The target is an arsenate reductase family protein from Eubacteriaceae.

Target sequence: MISRILDNVAVSKFTYDPDTDKLTTDYIGDSHHLTDEYRQNYDWDELSKPLPLFVYYPKCSTCRKAKKFLDDNGVAYQSRDIAADRLKAPELLALMGRSELPVRRFFNTSGKLYRERGLKDQVGQMSPEAAAACLAEDGMLVKRPILALPDRVILGFNEDKWRAFLNL

The site centres on an exposed strand edge, which pairs with the third strand of a 70-residue minibinder. Beside it lies a hydrophobic patch that meets the binder's second helix. All structures and binding effects described here come from computation, and none has been measured.

Starting binder sequence: QSEREAIKKIAEKLGFRLIRMIVKGNGLIINFIFEKDGTLYIVEIEFLNSKRPSPKVVEIVEEILKRLLQ

The predicted pose of the binder on its target:
């Protein structure tokens, strides 16, 4: 991992009220906030550290429960709607590799499309590359929700398991 | 076209490079990380009273970046 030290970090906050169409500047950070000493010790990788990725489908009741759990516990996360913004094959391959789970775990096996395509008889013989390509064809094939950290992945929502996964 | 790509293009026109865009909570908070001339700009936008993301996000980000340049 390559560390790059930036000269300055500026932090700003804005609030938008859609009812009045007003954008309020809450504060703007000074670009000269950090000294040269802090620049040398600035950990670019910490600022670049990815948030947990929450992969979901908005109309799924289990996904809504999972989202509420994350929000109630103050967890910051990136969200990805599998229908509106389907996962691409390289992304799926990376998730499966990070999980070290069988590829079938990434399929929505209770789903209508899974049954209609007869995937039950095929999934056990798929390479990770073949499974990733298959899942990328239609986001409705993808098991949801998924919560992914840089080093681990959890599939399906269970409150106790997600609490342990997030060290809550 | 995606909102992220549109924001990237608007930021580039103003001399900013989009590093990260993160949607937090129920879509009511968006965090950005931009870079310009060696300075990292961490920007948070909170959307009040919204039940869904605003269709004006790209315009709002452009206005924010203009305010940062002032």
């Amino acid at each position: 991992m390559i560390s790059r030290i930036l000269d300055n970090v500026a932090v700003s906050k804005f609030t938008y009220d859609p009812d009045t169409d007003k954008l309020t500047t809450d504060y703007i950070g000074d670009s000269h906030h950090l000294t040269d000493e802090y620049r040398q010790n600035y950990d670019w990788d910490e600022l670049s550290k990815p948030l947990p990725l929450f992969v979901y489908y908005p109309k799924c009741s289990t996904c809504r429960k999972a989202k509420k759990f994350l929000d109630d516990n103050g967890v910051a996360y990136q969200s990805r709607d599998i229908a509106a913004d389907r996962l691409k094959a390289p992304e799926l391959l990376a998730l499966m590799g990070r999980s070290e789970l069988p590829v079938r775990r990434f399929f929505n096996t209770s789903g209508k499309l899974y049954r209609e395509r007869g995937l039950k008889d095929q999934v056990g013989q798929m390479s990770p590359e073949a499974a990733a390509a298959c899942l990328a064809e239609d986001g409705m094939l993808v098991k949801r929700p998924i919560l992914a950290l840089p080093d681990r992945v959890i599939l399906g929502f269970n409150e106790d398991k997600w609490r342990a996964f997030l060290n809550l | 076209q995606s909102e992220r790509e549109a924001i990237k293009k608007i930021a580039e026109k103003l001399g900013f490079r989009l590093i990260r865009m993160i949607v937090k909570g129920n879509g009511l908070i968006i965090n950005f990380i931009f870079e310009k001339d060696g300075t990292l700009y961490i920007v948070e936008i909170e959307f009040l009273n919204s039940k869904r993301p605003s269709p004006k996000v790209v315009e709002i980000v452009e206005e924010i970046l203009k305010r940062l340049l002032q």

Each design mutates the parent sequence, meaning the best binder so far, and is compared with it.

## Design 1

Leu40→Phe/Val43→Lys/Ile64→Glu is predicted to strongly destabilize the complex, and no reliable binding pose emerges. In the parent, Leu40 pairs with the backbone of target Asn8 and Ala10. Binder Val43 and Ile64 both rest on target Phe14, with Ile64 also reaching target Leu23. Placing charges against this hydrophobic patch is a plausible cause, though the mutations cannot be separated.

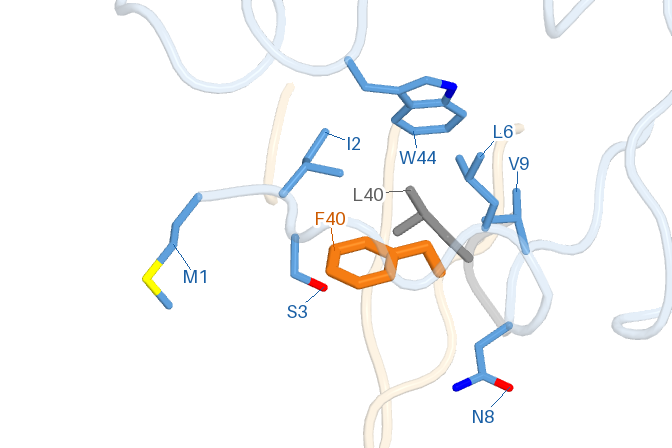
Leu40→Phe near target Leu6, Asn8, Val9 and Trp44, with the old side chain gray, the new one orange and target residues blue. Dashes in these pictures mark polar contacts in a single prediction; only those that persist from model to model count as bonds in the text.

## Design 2

Leu40→Arg/Glu44→Thr/Ile45→Met leaves predicted stability essentially unchanged, and the parent is kept. Binder Arg40 gives up packing on target Val9 but reaches target Leu51 and hydrogen bonds to the target's Lys49 backbone. Binder Thr44 loses the salt bridge to target Lys13 while adding contact with target Tyr42. Binder Met45, like the isoleucine, only grazes target Phe14. Strand pairing survives, and the side-chain gains and losses may cancel.

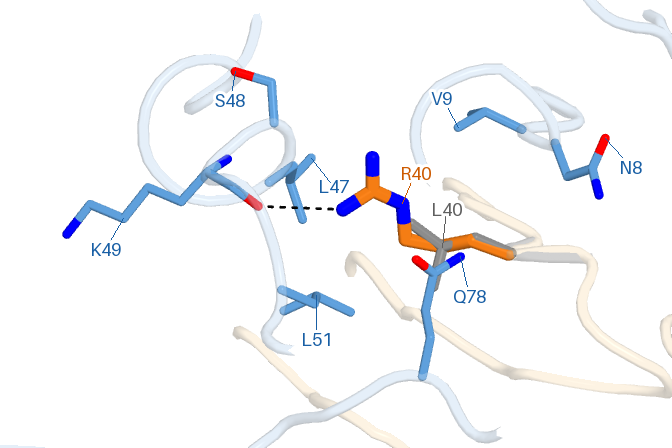
Leu40→Arg near target Asn8, Val9, Lys49 and Leu51, with the old binder superposed on the new pose.

## Design 3

Ile45→Gln/Leu48→Met/Ile60→Tyr is predicted to destabilize the complex, leaving the binder's placement uncertain. In the parent, Leu48 lies against target Thr15 and Asp17, Ile60 against target Tyr16 and Leu23, and Ile45 hardly meets the target. Tyrosine may crowd the hydrophobic patch, or glutamine may disturb the binder's own packing.

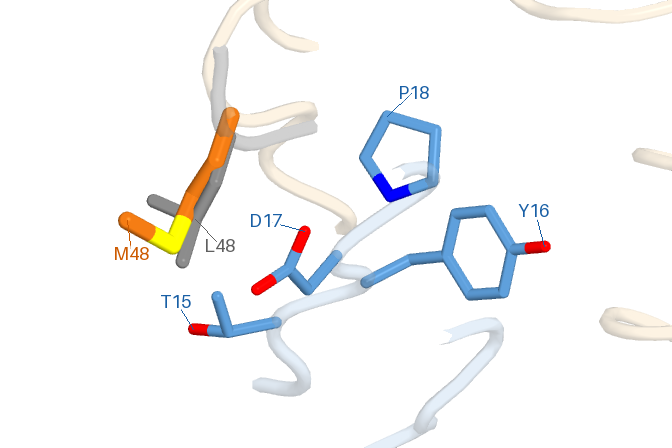
Leu48→Met near target Thr15, Tyr16 and Asp17, with the variant superposed on the earlier pose.

## Design 4

Arg4→Tyr/Ile42→Pro/Ile60→Leu is predicted to strongly stabilize the complex and becomes the parent sequence. The pose shifts. In the binder's first helix, Arg4 had no persistent contact, whereas Tyr4 packs against target Ser79, Arg80, Asp81, Ala84 and Asp85 and hydrogen bonds to Asp85. Nearby, binder Ser2 gains contacts with target Pro58 and Asp81.

Proline has no backbone NH to donate, and binder Pro42 loses the pairing with target Ala10 while retaining that with Ser12. It packs on target Ala10, Val11 and Ser31, and binder Leu40 also releases its strand pairing. Binder Leu60 keeps the isoleucine's partners. A shorter paired strand may suit a pose that engages the first helix, but no mutation is tested alone.

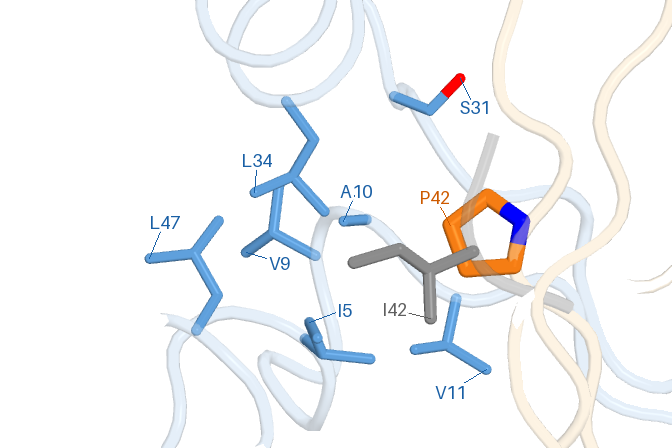
Ile42→Pro among target Val9, Ala10, Val11 and Ser31.

## Design 5

With Thr39→Trp/Pro42→Met/Glu46→Asp/Leu48→Tyr, the complex is predicted to be much less stable. Binder Met42 and Leu40 regain pairing with target Ala10, and binder Trp39 spreads over target Asp7 to Val9. However, the shorter binder Asp46 loses the salt bridge to target Lys13, and binder Tyr48 loses both packing and pairing with the target's Thr15 to Asp17 stretch. Binder Tyr4 also leaves target Ser79. Gains at one end of the strand apparently do not repay losses elsewhere.

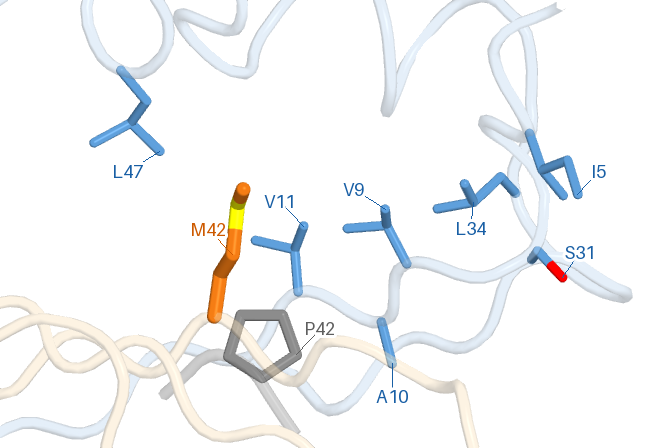
Pro42→Met beside target Val9, Ala10, Val11 and Leu47.

## Design 6

Gln1→Asp/Tyr4→His/Glu44→Ile/Pro53→Ile is predicted to destabilize the complex substantially. The pose shifts, binder His4 holds none of the tyrosine's contacts, and binder Ser2 leaves target Pro58 and Asp81. Binder Ile44 trades the salt bridge with target Lys13 for hydrophobic packing, while binder Ile53 loses the proline's contact with target Tyr16. Binder position 1 stays unengaged. Since design 2 tolerates losing that salt bridge, release of the first helix is a likelier cause.

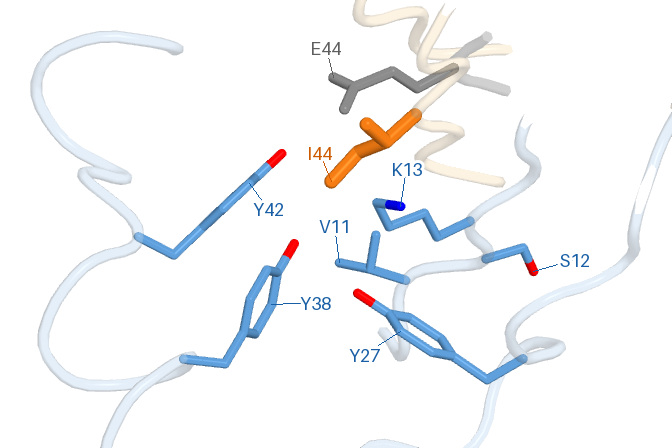
Glu44→Ile beside target Val11, Lys13, Tyr38 and Tyr42.

## Design 7

A large predicted destabilization follows Ile22→Glu/Leu60→Phe/Arg67→Leu, with no dependable pose. In the parent, first-strand Ile22 packs on target Leu51, a poor partner for a carboxylate. Binder Arg67 hydrogen bonds to target Thr25 and the Leu23 backbone, which a leucine side chain cannot do. Binder Phe60 may also be too bulky beside target Tyr16 and Leu23, echoing the tyrosine of design 3.

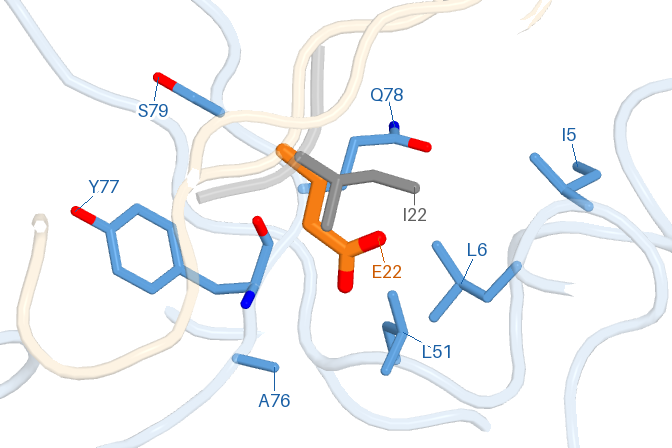
Ile22→Glu near target Leu51, Ala76 and Gln78, with the variant superposed on the earlier pose.

## Design 8

Ile33→Thr/Glu44→Tyr/Lys56→Glu/Arg67→Val is predicted to strongly destabilize the complex, and the binding mode is unresolved. The parent's Lys56 forms a salt bridge with target Asp21, so glutamate there could replace attraction with repulsion. The set also removes the side chains of binder Glu44 and Arg67, which bond to target Lys13 and Thr25 respectively. It also puts a smaller, polar residue where binder Ile33 meets target Ile5.

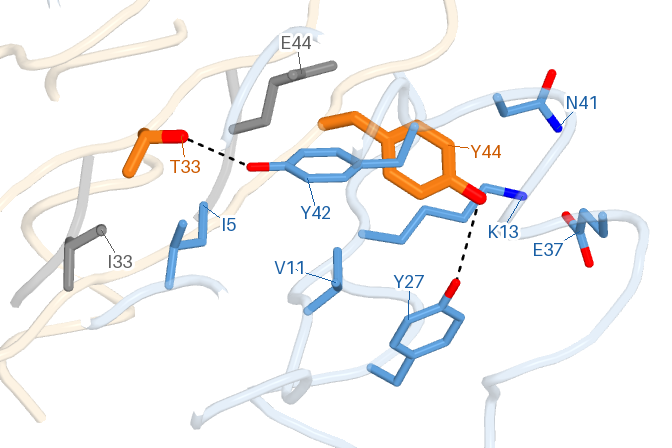
Glu44→Tyr and Ile33→Thr near target Ile5, Val11, Lys13 and Tyr42.

## Design 9

Gly38→Glu/Ile64→Trp/Leu68→Phe is predicted to make the complex less stable. Binder Trp64 keeps target Phe14 and reaches Ser12 and Ile28, but leaves Leu23. Binder Phe68 loses the leucine's marginal contacts, and binder Glu38 loses the glycine's backbone hydrogen bond to target Arg39. Elsewhere, binder Glu5 approaches the like-charged target Asp81. The larger rings seem to rearrange the packing without improving it.

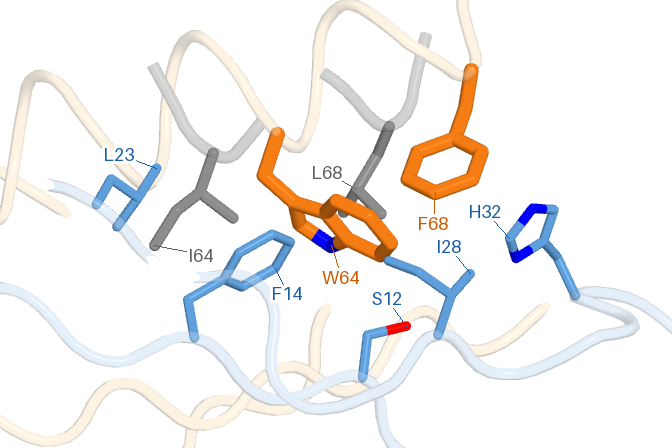
Ile64→Trp and Leu68→Phe near target Ser12, Phe14, Leu23 and Ile28.

## Design 10

Val23→Arg/Pro42→Ile/Leu60→Ala is predicted to destabilize the complex markedly. Binder Val23 paired with and packed on target Tyr77, whereas Arg23 merely brushes target Asp71. Binder Ala60 is too short to pack well on target Tyr16 and Leu23. Restoring binder Ile42 recovers pairing with target Ala10, but the pose shifts and binder Tyr4 leaves target Ser79. As in design 5, the longer pairing may compete with the first-helix contacts.

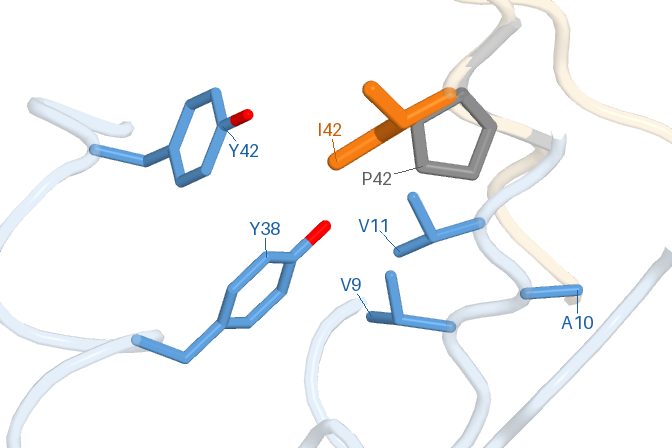
Pro42→Ile beside target Val9, Ala10, Val11 and Tyr42, with the old binder superposed on the new pose.

## Design 11

For Tyr4→Val/Ile33→Ala/Glu46→Val, the prediction is a large loss of stability. Binder Val4, with neither ring nor hydroxyl, makes no lasting contact, and binder Ser2 and Glu5 disengage as the pose shifts. Binder Ala33 loses target Ile5, while binder Val46 keeps its strand pairing but cannot form the salt bridge to target Lys13. Each side chain is smaller, and the lost contacts plausibly add up.

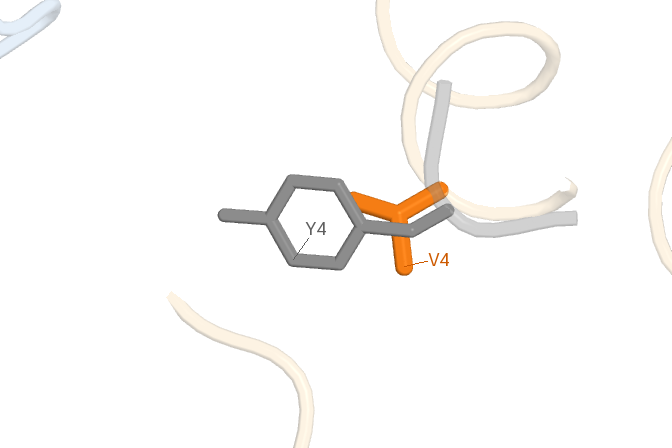
Tyr4→Val, with the old binder superposed on the new pose and no target residue close enough to be drawn.

## Design 12

Lys8→Leu/Arg20→Asn/Ile45→Arg/Arg52→Gln is predicted to strongly destabilize the complex, and no convincing pose is found. The parent's Lys8 hydrogen bonds to the target's Ala84 backbone, and its Arg20 engages target Asp45, Ser48 and Gln78. Leucine lacks a side-chain donor and asparagine lacks charge and reach, while binder Arg45 brings charge near the hydrophobic patch. These costs may outweigh any relief from removing binder Arg52 near the like-charged target Lys67.

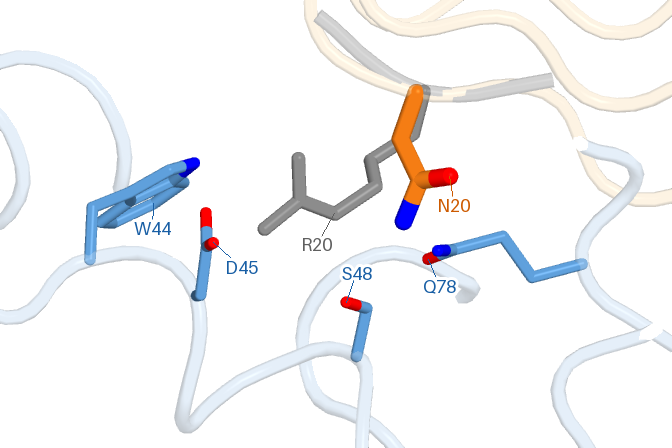
Arg20→Asn near target Trp44, Asp45, Ser48 and Gln78, with the variant superposed on the earlier pose.

## Design 13

Glu5→Ala/Val23→Ile/Lys24→Arg/Leu48→Lys is predicted to stabilize the complex and is carried forward as the parent sequence. Binder Ile23 retains pairing and packing with target Tyr77, Arg24 stays on target Ala76, and Lys48 preserves the leucine's contacts with target Thr15, Tyr16 and Asp17. Binder Ala5 packs less on target Ala84 than the glutamate did. The contacts do not explain the gain. One possibility is electrostatic, as the binder sheds a negative charge near target Asp81 and adds a positive one near target Asp17.

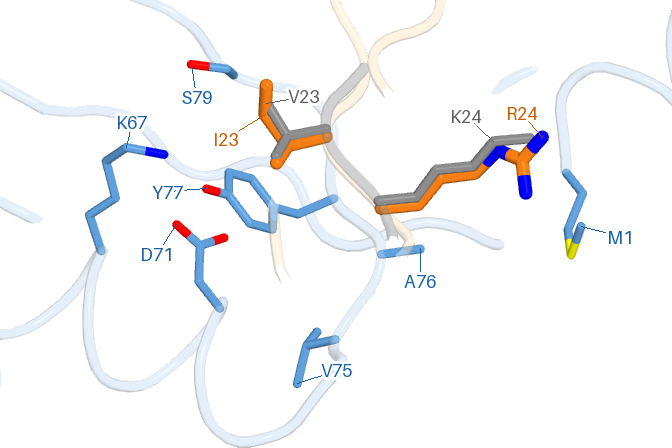
Val23→Ile and Lys24→Arg beside target Val75, Ala76 and Tyr77.

## Design 14

Tyr4→Gln/Glu35→Lys/Leu60→His/Ile64→Lys is predicted to destabilize the complex severely. Binder Gln4 hydrogen bonds to target Ser79 and Asp81 but lacks the ring's broad packing. Binder His60 loses target Tyr16, and binder Lys64 places a charged side chain on target Phe14 and Leu23, albeit with a hydrogen bond to target Thr25. Binder position 35 has no stable contact before or after. The pose shifts, and the new polar bonds seem a poor substitute for hydrophobic packing.

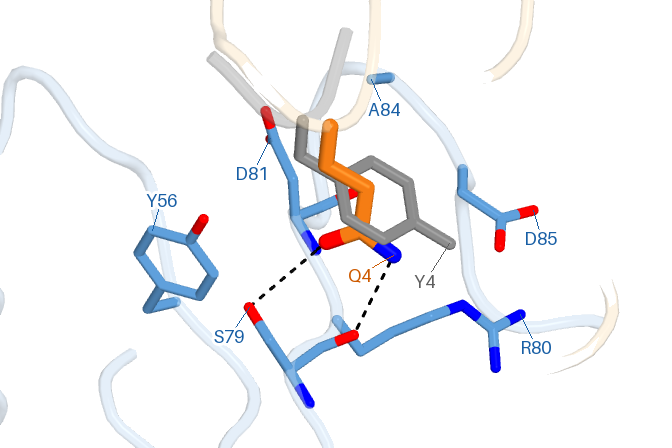
Tyr4→Gln beside target Ser79, Arg80, Asp81 and Asp85.

## Design 15

Predicted stability falls sharply with Ala5→Pro/Ile45→Val/Glu63→Gly. Binder Pro5 packs on target Ala84, but the adjacent Tyr4 loses target Ser79 and Arg80. Binder Gly63 gives up packing on target Leu23, and binder Val45 remains peripheral. Proline and glycine can both weaken helices, so the cost may lie partly in the binder's own structure.

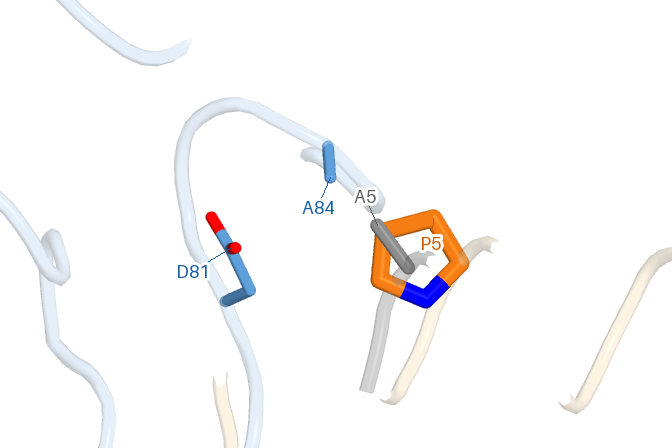
Ala5→Pro near target Asp81 and Ala84.

## Design 16

Arg17→Trp/Asn31→Val/Thr39→Leu/Pro42→Leu is predicted to strongly destabilize the complex, with no trustworthy pose. Of these binder residues, only Pro42 is well engaged in the parent, packing on target Ala10, Val11 and Leu34 and pairing with Ser12. Its loss is a reasonable suspect given designs 5 and 10, although the added hydrophobic residues could also disturb the binder.

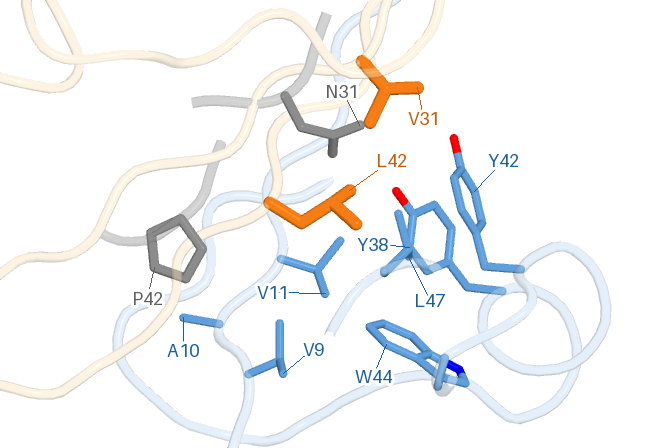
Pro42→Leu and Asn31→Val near target Ala10, Val11, Trp44 and Leu47.

## What the target favors

The best binder is design 13, which includes the mutations of design 4. Its interface is modelled with confidence, and its complex is predicted to be far more stable than the starting one.

Final binder sequence: QSEYAAIKKIAEKLGFRLIRMIIRGNGLIINFIFEKDGTLYPVEIEFKNSKRPSPKVVELVEEILKRLLQ

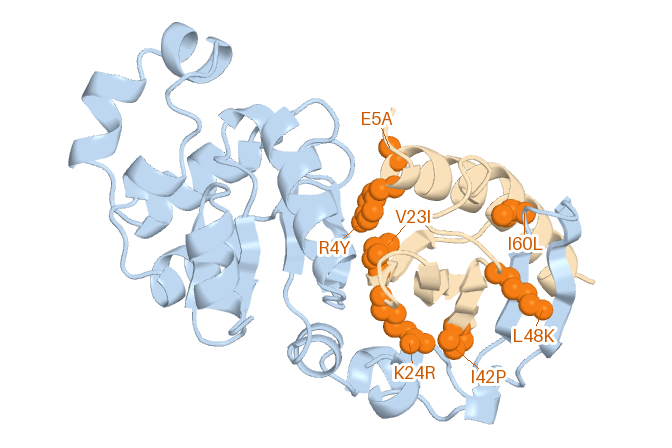
The final complex, with the target pale blue, the binder pale orange and side chains that differ from the start as orange spheres.

The predictions favor backbone pairing of binder positions 42, 44, 46 and 48 with target Ser12, Phe14 and Tyr16, and of binder positions 21 and 23 with target Ser79 and Tyr77. They also favor binder Tyr4, whose ring and hydroxyl engage target Ser79 to Asp85, together with binder Pro42. Every design replacing either fares much worse, though always alongside other mutations.

On the target's Phe14, Tyr16 and Leu23 patch, the preferred binder side chains are medium-sized and aliphatic: Val43, Leu60 and Ile64. Isoleucines likewise suit binder positions 22, 23 and 33. Around these, the models favor binder Glu46 and, less strictly, Glu44 facing target Lys13, with binder Lys48 near target Asp17 and Lys56 facing target Asp21. Long hydrogen-bond donors suit binder positions 20 and 67, where arginines reach target Gln78 and Thr25 respectively.

The predictions disfavor charges or bulky rings on the hydrophobic patch, shortened anchoring side chains, and new proline or glycine in the helices. They also disfavor lengthening the strand pairing at the expense of the first helix's contacts.